Fitting a helical minibinder to a DUF4406 protein

How do we cover a protein surface where greasy side chains lie among charged ones? Burying the first kind is usually favorable, while taking water away from the second has a cost unless a polar partner replaces it. That is the problem posed by our target, a DUF4406 domain-containing protein from Lancefieldella rimae. Nothing here is measured: every structure and outcome is a prediction.

Here is the target: MNIEIMADDLSDKETIKLHNLVRKNPHLKDLVKLISEIQGKSVFLSGPITGVDGYKDRFADAAEVIKALGANTVFNPAAEIPDNTEREEAMRICTGKIITSDCVITLPGWQDSEGACFEYVASEICGITHYELKELITKSVLQQIKEDKGDSDDR

And here is our starting binder, with 67 residues and three helices: SEDEEVILVVIIMIKHKKKFMRVFEMIIEVLEEKVEEDEDEEDKEELEFFRNLKEIIKDIYEEFKSQ

The two are predicted to dock like this:
Amino acid sequence: MNIEIMADDLSDKETIKLHNLVRKNPHLKDLVKLISEIQGKSVFLSGPITGVDGYKDRFADAAEVIKALGANTVFNPAAEIPDNTEREEAMRICTGKIITSDCVITLPGWQDSEGACFEYVASEICGITHYELKELITKSVLQQIKEDKGDSDDR
Amino acid sequence: SEDEEVILVVIIMIKHKKKFMRVFEMIIEVLEEKVEEDEDEEDKEELEFFRNLKEIIKDIYEEFKSQ
């Protein structure tokens, strides 16, 4: 899908109004361009489950926004794997899905999850592209900061 | 064309406003906890970015809907 197809859902008046609202909010030029990174791709969604209240909603919300931004498919393990699946079998299912996915997207807090950390390492060793969900949104802002500072901003 | 891409992302966020607001809140919650623990300046900058983005999209949605 391209920009013109999505814009056909709006009237000419609504389109002009939206352009004016975006122009009035210059911070929006810092938005990350998400469509080209995930458009048409199969996505594996990774993130913390154990000890996270509402993890099913977190995965579902993330999957919906990733799909809305143009992903072809999103594998949501919190929805796709039955709740009564033994942990080792669930990890086997996830591993099989990761190695056939175009990319992995990690939810916030993934660093604290043993399963998500394993999925991150697997994606890196297998050469599968991976992004943090928030990184996709902020990519243009972070890139501009690096260019301005010449990559000298050590912590 | 960069302006057109920003507008497309905003259109998608408005059409799915409820889900995007929940995603922003999820990101903000995790960043708030991280900042409380580490006080790292990059984490604080990222937190402020998502707080501002959430408010901007909310304001655009309400202004668009009110007309």
């Amino acid at each position: 899908m391209n920009i013109e197809i999505m814009a056909d859902d709006l009237s000419d008046k609504e389109t002009i109004k939206l352009h004016n609202l975006v122009r009035k909010n210059p911070h929006l030029k810092d938005l990350v361009k998400l469509i080209s990174e995930i458009q048409g791709k199969s996505v594996f969604l990774s993130g913390p489950i154990t000890g996270v209240d509402g993890y099913k909603d977190r995965f579902a919300d993330a999957a919906e926004v990733i799909k809305a931004l143009g992903a072809n498919t999103v594998f949501n393990p919190a929805a796709e794997i039955p709740d009564n699946t033994e942990r080792e079998e669930a990890m086997r299912i996830c591993t099989g899905k990761i190695i056939t996915s175009d990319c992995v997207i990690t939810l916030p807090g993934w660093q604290d999850s043993e399963g998500a950390c394993f999925e991150y390492v697997a994606s890196e060793i297998c050469g599968i592209t991976h992004y943090e969900l928030k990184e996709l949104i902020t990519k243009s802002v972070l890139q501009q900061i690096k260019e301005d500072k010449g990559d000298s901003d050590d912590r | 064309s960069e302006d057109e891409e920003v507008i497309l992302v905003v259109i998608i966020m408005i059409k799915h406003k409820k889900k995007f607001m929940r995603v922003f809140e999820m990101i903000i919650e995790v960043l708030e906890e991280k900042v409380e623990e580490d006080e790292d300046e990059e984490d604080k900058e990222e937190l402020e970015f998502f707080r501002n983005l959430k408010e901007i999209i909310k304001d655009i949605y309400e202004e668009f809907k009110s007309q």

Each trial makes substitutions in the incumbent, the best binder so far, and is compared with it. Numbered residues belong to the binder unless I assign them to the target.

We begin with p.Arg22Glu + p.Lys65Glu, and the predicted association deteriorates. Arg22, on helix 2, forms a salt bridge with target Asp61, whereas glutamate puts two negative charges together, a likely cost. Glu65, on helix 3, only grazes target Lys17. We keep the starting design.

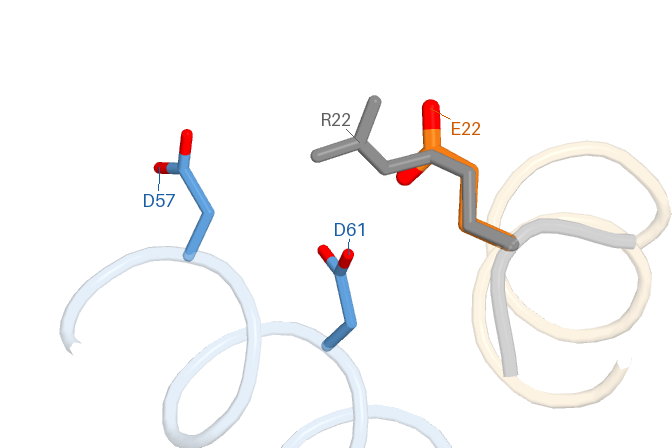
Here is p.Arg22Glu, with the old side chain gray, the new one orange, and target Asp57 and Asp61 blue. In every panel, a dashed line is a polar contact in that particular model; a bond that most other predictions lack is treated as absent in the text.

Next we evaluate p.Met13Tyr + p.Ile27Val + p.Phe50Tyr, which hurts modelled binding. Tyr13 rests more fully on target Leu31, and Val27 keeps isoleucine's partners. On helix 3, Tyr50 gains hydrogen bonds to the target's Lys134 backbone and Thr138 but leaves its Ile137. Perhaps those bonds do not repay the lost nonpolar contact. The incumbent stays.

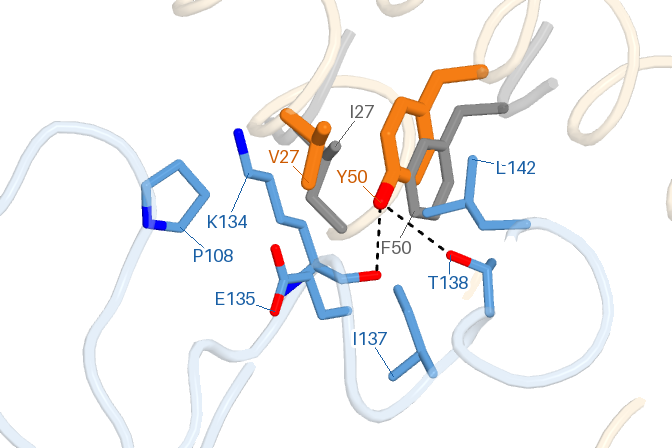
We see p.Phe50Tyr + p.Ile27Val with target Pro108, Lys134, Ile137 and Thr138.

The p.Ile7Val + p.Ile11Leu variant's computed affinity increases. Both positions lie on helix 1. Val7 keeps the target's Leu18 and His19 and adds its Val22, while Leu11 retains target Leu10 and Leu18. The chemistry remains hydrophobic, so a better fit of shapes is plausible. We carry both forward.

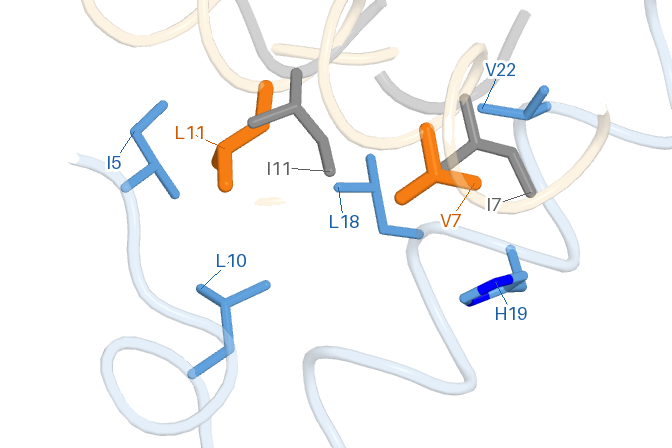
This shows p.Ile11Leu + p.Ile7Val with target Leu10, Leu18, His19 and Val22.

After p.Val9Leu + p.Leu11Ala + p.Lys18Asp, the binder is expected to hold on about as tightly as the incumbent. Leu9, like valine, meets target Leu31 and Ile35, and position 18 has no lasting contact either way. Ala11 largely withdraws from target Leu10 and Leu18, suggesting that bulk there is dispensable. We adopt none of these.

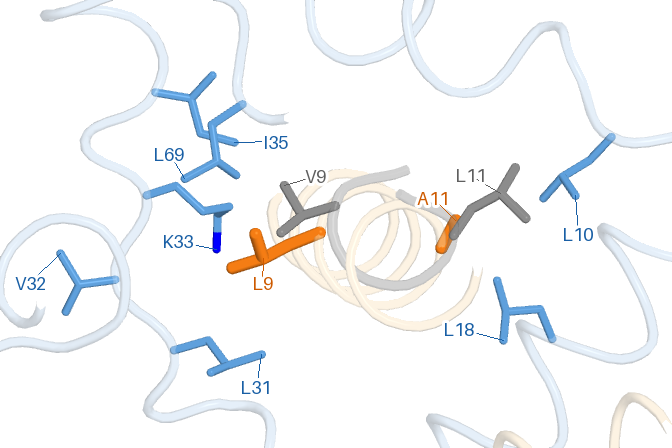
Here are p.Val9Leu + p.Leu11Ala with target Leu10, Leu18, Leu31 and Ile35.

With p.Val9Phe + p.Lys15Arg + p.Ile56Thr, the modelled association improves. On helix 1, Phe9 extends beyond the target's Leu31 and Ile35 to its Leu69 and Ile137, while Arg15 only brushes the surface. On helix 3, Thr56 preserves contact with target Asn25 and Leu28 and adds a hydrogen bond to target His27. Either the broader packing or the new bond could contribute, and all three substitutions enter the incumbent.

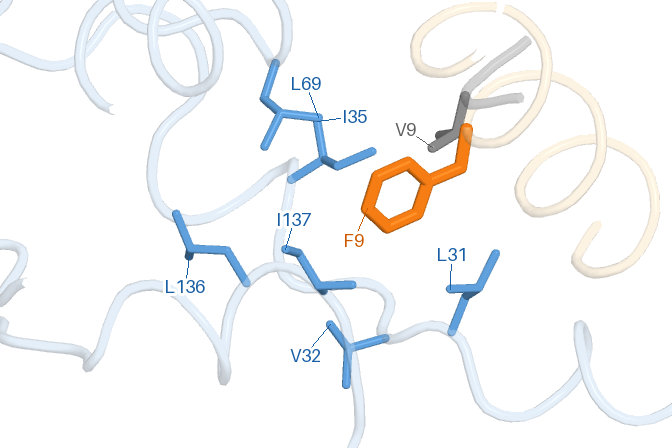
We see p.Val9Phe among target Leu31, Ile35, Leu69 and Ile137.

We then assess p.Glu46Lys + p.Phe64Glu, which hurts predicted binding severely. In the incumbent's helix 3, Glu46 pairs with target Lys134, and Phe64 lies against target Leu10, Glu14, Lys17, Leu18 and Leu21. The variant cannot be placed reliably, so its contacts are unknown. Repulsion between lysines and an acid among leucines are both reasonable suspects. We discard it.

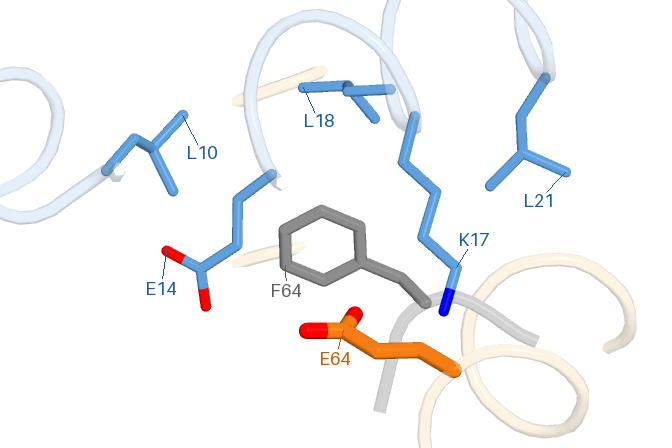
Here p.Phe64Glu is overlaid on the incumbent's pose, beside target Leu10, Glu14, Leu18 and Leu21.

For p.Arg15Glu + p.Glu29Leu + p.Phe64His, computed affinity decreases sharply. Again the variant's placement is uncertain. We can only infer that Glu15 might repel target Asp9, that Leu29 forfeits a salt bridge to target Arg58, and that histidine may suit the leucine patch less well than phenylalanine. The incumbent stands.

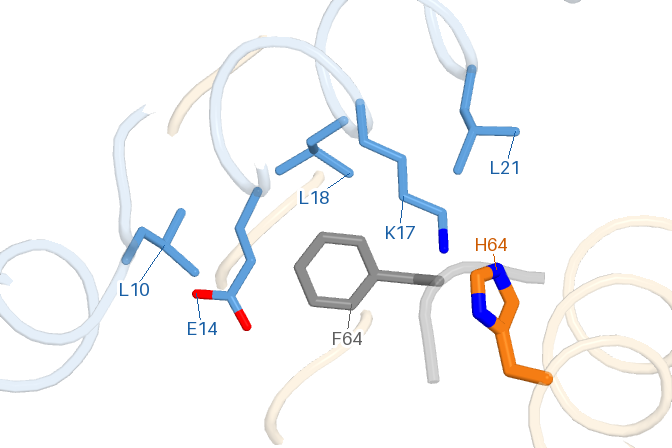
This overlays p.Phe64His on the incumbent's pose, near target Leu10, Lys17, Leu18 and Leu21.

After p.Met13Phe + p.Leu53Met + p.Glu63Phe, the predicted grip is far looser than the incumbent's. Position 13 still meets target Leu31, but Met53, on helix 3, loses it. Phe63 rests on target Lys17 and Leu21 without the former backbone hydrogen bond to that lysine, and Phe9 leaves target Ile137. These losses may add up, and we keep the incumbent.

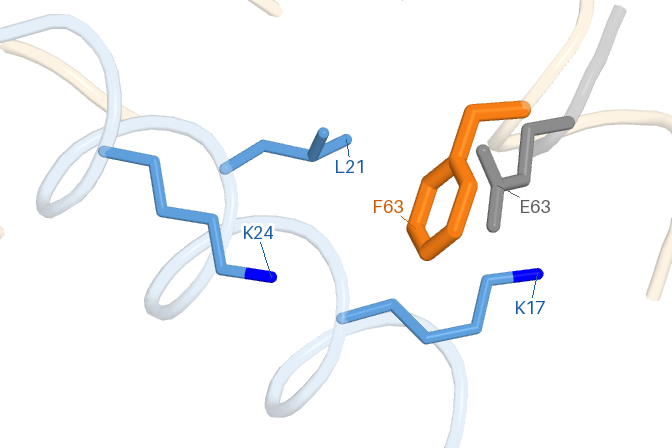
We see p.Glu63Phe beside target Lys17, Leu21 and Lys24.

With p.Glu2Met + p.Glu4Asp, the computed association seems to hold. At the start of helix 1, Met2 touches target Lys33 without glutamate's salt bridge, while Asp4 picks up target Met1. That bridge appears to be worth little. Neither change is kept.

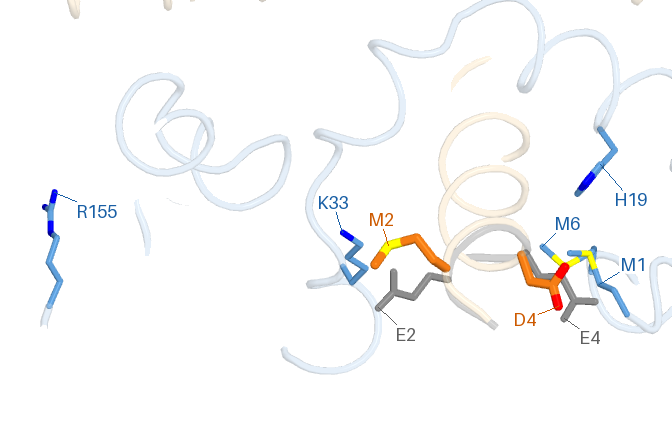
Here are p.Glu4Asp + p.Glu2Met with target Met1, His19 and Lys33.

Now we evaluate p.Val7Ile + p.Arg22Lys, which neither helps nor hurts predicted binding. Ile7 has the same partners as valine. Lys22 loses arginine's salt bridges to target Asp57 and Asp61 but stays against the latter, so a nearby positive charge may suffice. The incumbent remains.

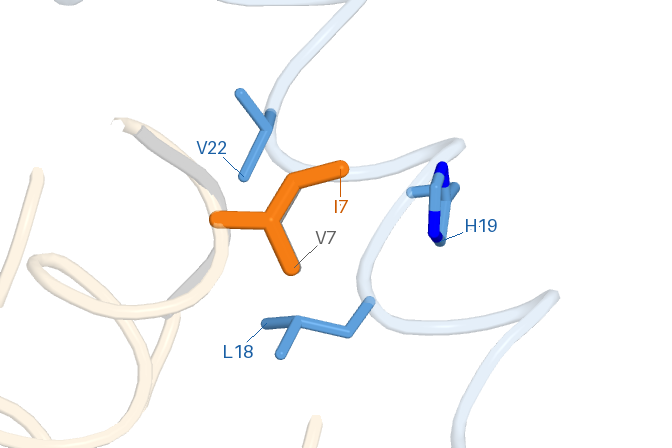
This shows p.Val7Ile with target Leu18, His19 and Val22.

The p.Phe20Leu + p.Arg22Tyr variant's modelled affinity decreases greatly. On helix 2, Phe20 spans target Val65 and Leu69, but leucine reaches only the valine. Tyr22 touches target Asp61 with no charge to offer, and both salt bridges vanish. Lost packing and lost attraction may each matter. We set this variant aside.

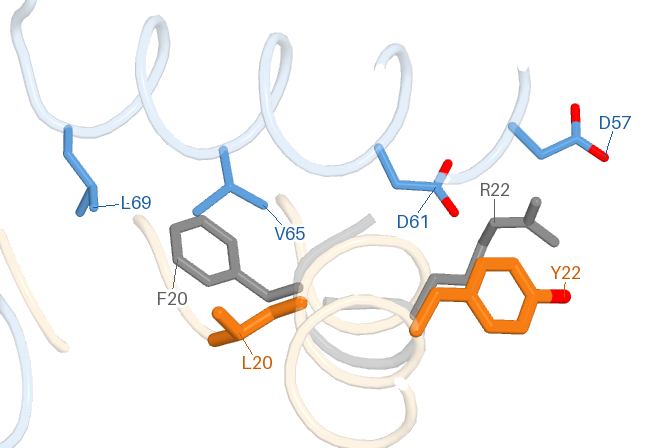
We see p.Arg22Tyr + p.Phe20Leu with target Asp57, Asp61, Val65 and Leu69.

After p.Lys19His + p.Val30Asp, the binder is predicted to hold on more tightly than the incumbent. On helix 2, His19 replaces a salt bridge to target Asp61 with a hydrogen bond and stays against target Glu64. Asp30 meets target Pro108 as valine does. Meanwhile Ile27 loses that proline, and Lys34 approaches the like-charged target Lys134. These contacts do not readily explain the gain, but both substitutions go forward.

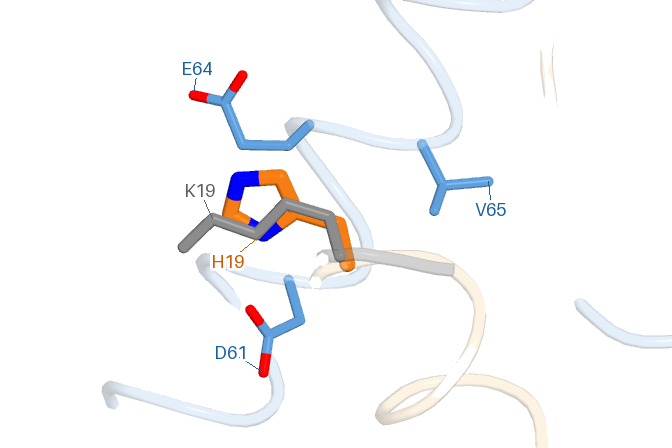
Here is p.Lys19His beside target Asp61, Glu64 and Val65.

With p.Glu4Tyr + p.Leu11Phe + p.Asn52His, the modelled association is about unchanged. Position 4 remains marginal, and His52, like asparagine, meets target His27. Phe11 keeps the target's Leu10 and Leu18 while trading its Met6 for its Asp9, again suggesting latitude in size. We retain the incumbent.

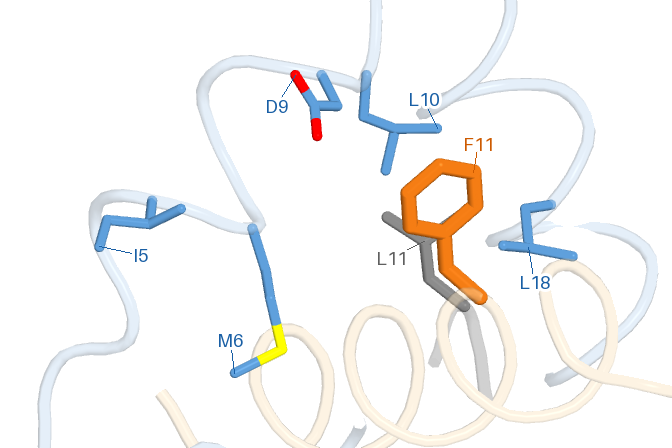
This shows p.Leu11Phe among target Met6, Asp9, Leu10 and Leu18.

We assess p.Glu46Asp + p.Phe64Thr, which neither helps nor hurts computed binding. Asp46 preserves the salt bridge to target Lys134. Thr64 gives up the ring's broad packing and merely skims target Lys17 and Leu21. Losing that ring therefore seems insufficient to explain the earlier steep declines. The incumbent is unchanged.

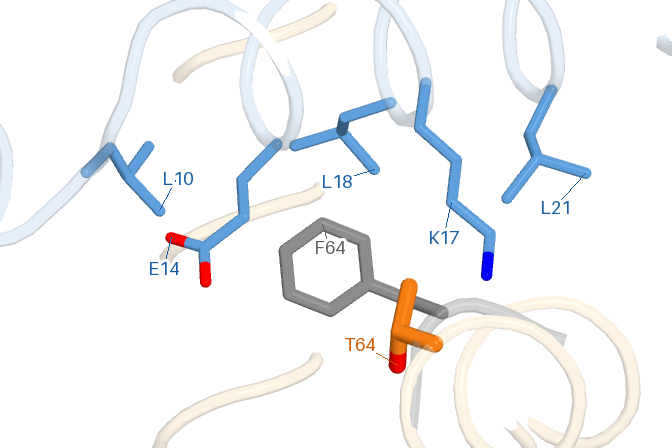
We see p.Phe64Thr with target Leu10, Lys17, Leu18 and Leu21.

For p.Leu8Ile + p.Arg22Leu + p.Phe24Leu, predicted affinity decreases. On helix 1, position 8 switches from target Met6 to target Ile3. On helix 2, Leu24 scarcely reaches target Ile137, where phenylalanine rests, and Leu22 cannot form the salt bridge to target Asp61. The missing positive charge is again a plausible cause. We leave these behind.

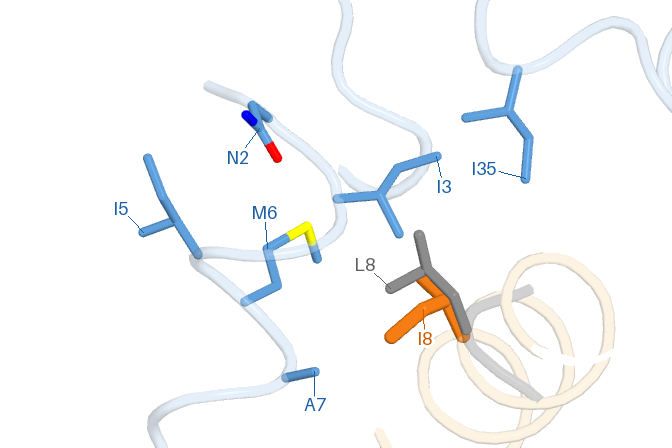
Here is p.Leu8Ile near target Ile3, Met6 and Ile35.

After p.Phe9Ser + p.Glu42Asn, the expected grip is about as tight as the incumbent's. Ser9 surrenders most of the ring's hydrophobic contacts, and Asn42, on helix 3, loses target Ile145. The contacts do not explain this tolerance, which cautions us against crediting Phe9 for the earlier gain. Neither substitution is adopted.

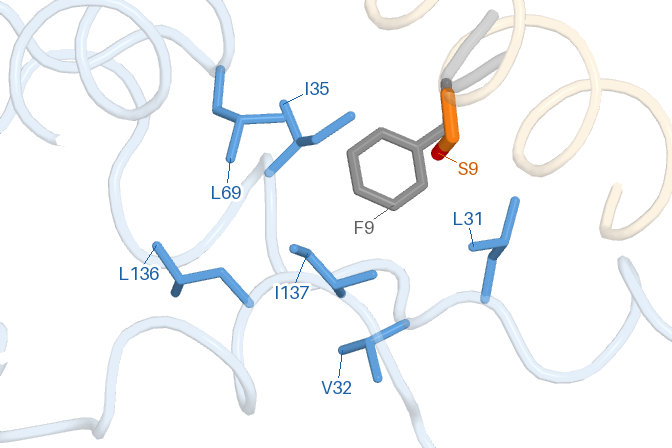
This shows p.Phe9Ser with target Leu31, Val32, Ile35, Leu69 and Ile137.

Our best design thus carries p.Ile7Val + p.Val9Phe + p.Ile11Leu + p.Lys15Arg + p.Lys19His + p.Val30Asp + p.Ile56Thr. It is predicted to bind far better than the starting design, with a confidently modelled interface.

Here is its sequence: SEDEEVVLFVLIMIRHKKHFMRVFEMIIEDLEEKVEEDEDEEDKEELEFFRNLKETIKDIYEEFKSQ

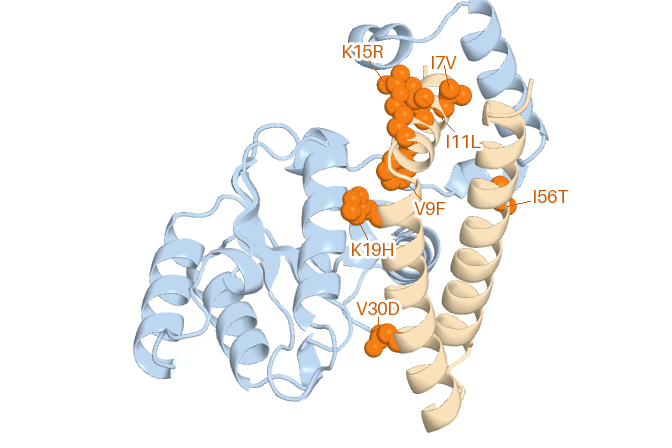
The whole complex shows the target in pale blue, the binder in pale orange, and side chains changed from the start as orange spheres.

So what does this target want? Because the substitutions come in groups, lessons about single positions remain inferences. The predictions favor a hydrophobic face on helix 1, with Val7 and Leu11 around target Leu18 and Phe9 near target Leu31, although positions 9 and 11 tolerate much smaller residues. On helix 2 they favor Phe20 across target Val65 and Leu69, a positive residue at 22 beside target Asp61, and His19 together with Asp30.

On helix 3 they favor an acid at 46 facing target Lys134, nonpolar Phe50 and Leu53 against target Ile137 and Leu31 respectively, a small hydrogen-bonding residue at 56 beside target His27, and Glu63 by target Lys17. Position 64 accepts phenylalanine or threonine, while combinations placing glutamate or histidine there fare badly. Above all, the predictions argue against removing the positive charge at 22, reversing the charge at 46, or thinning the hydrophobic contacts at 20, 50 and 53.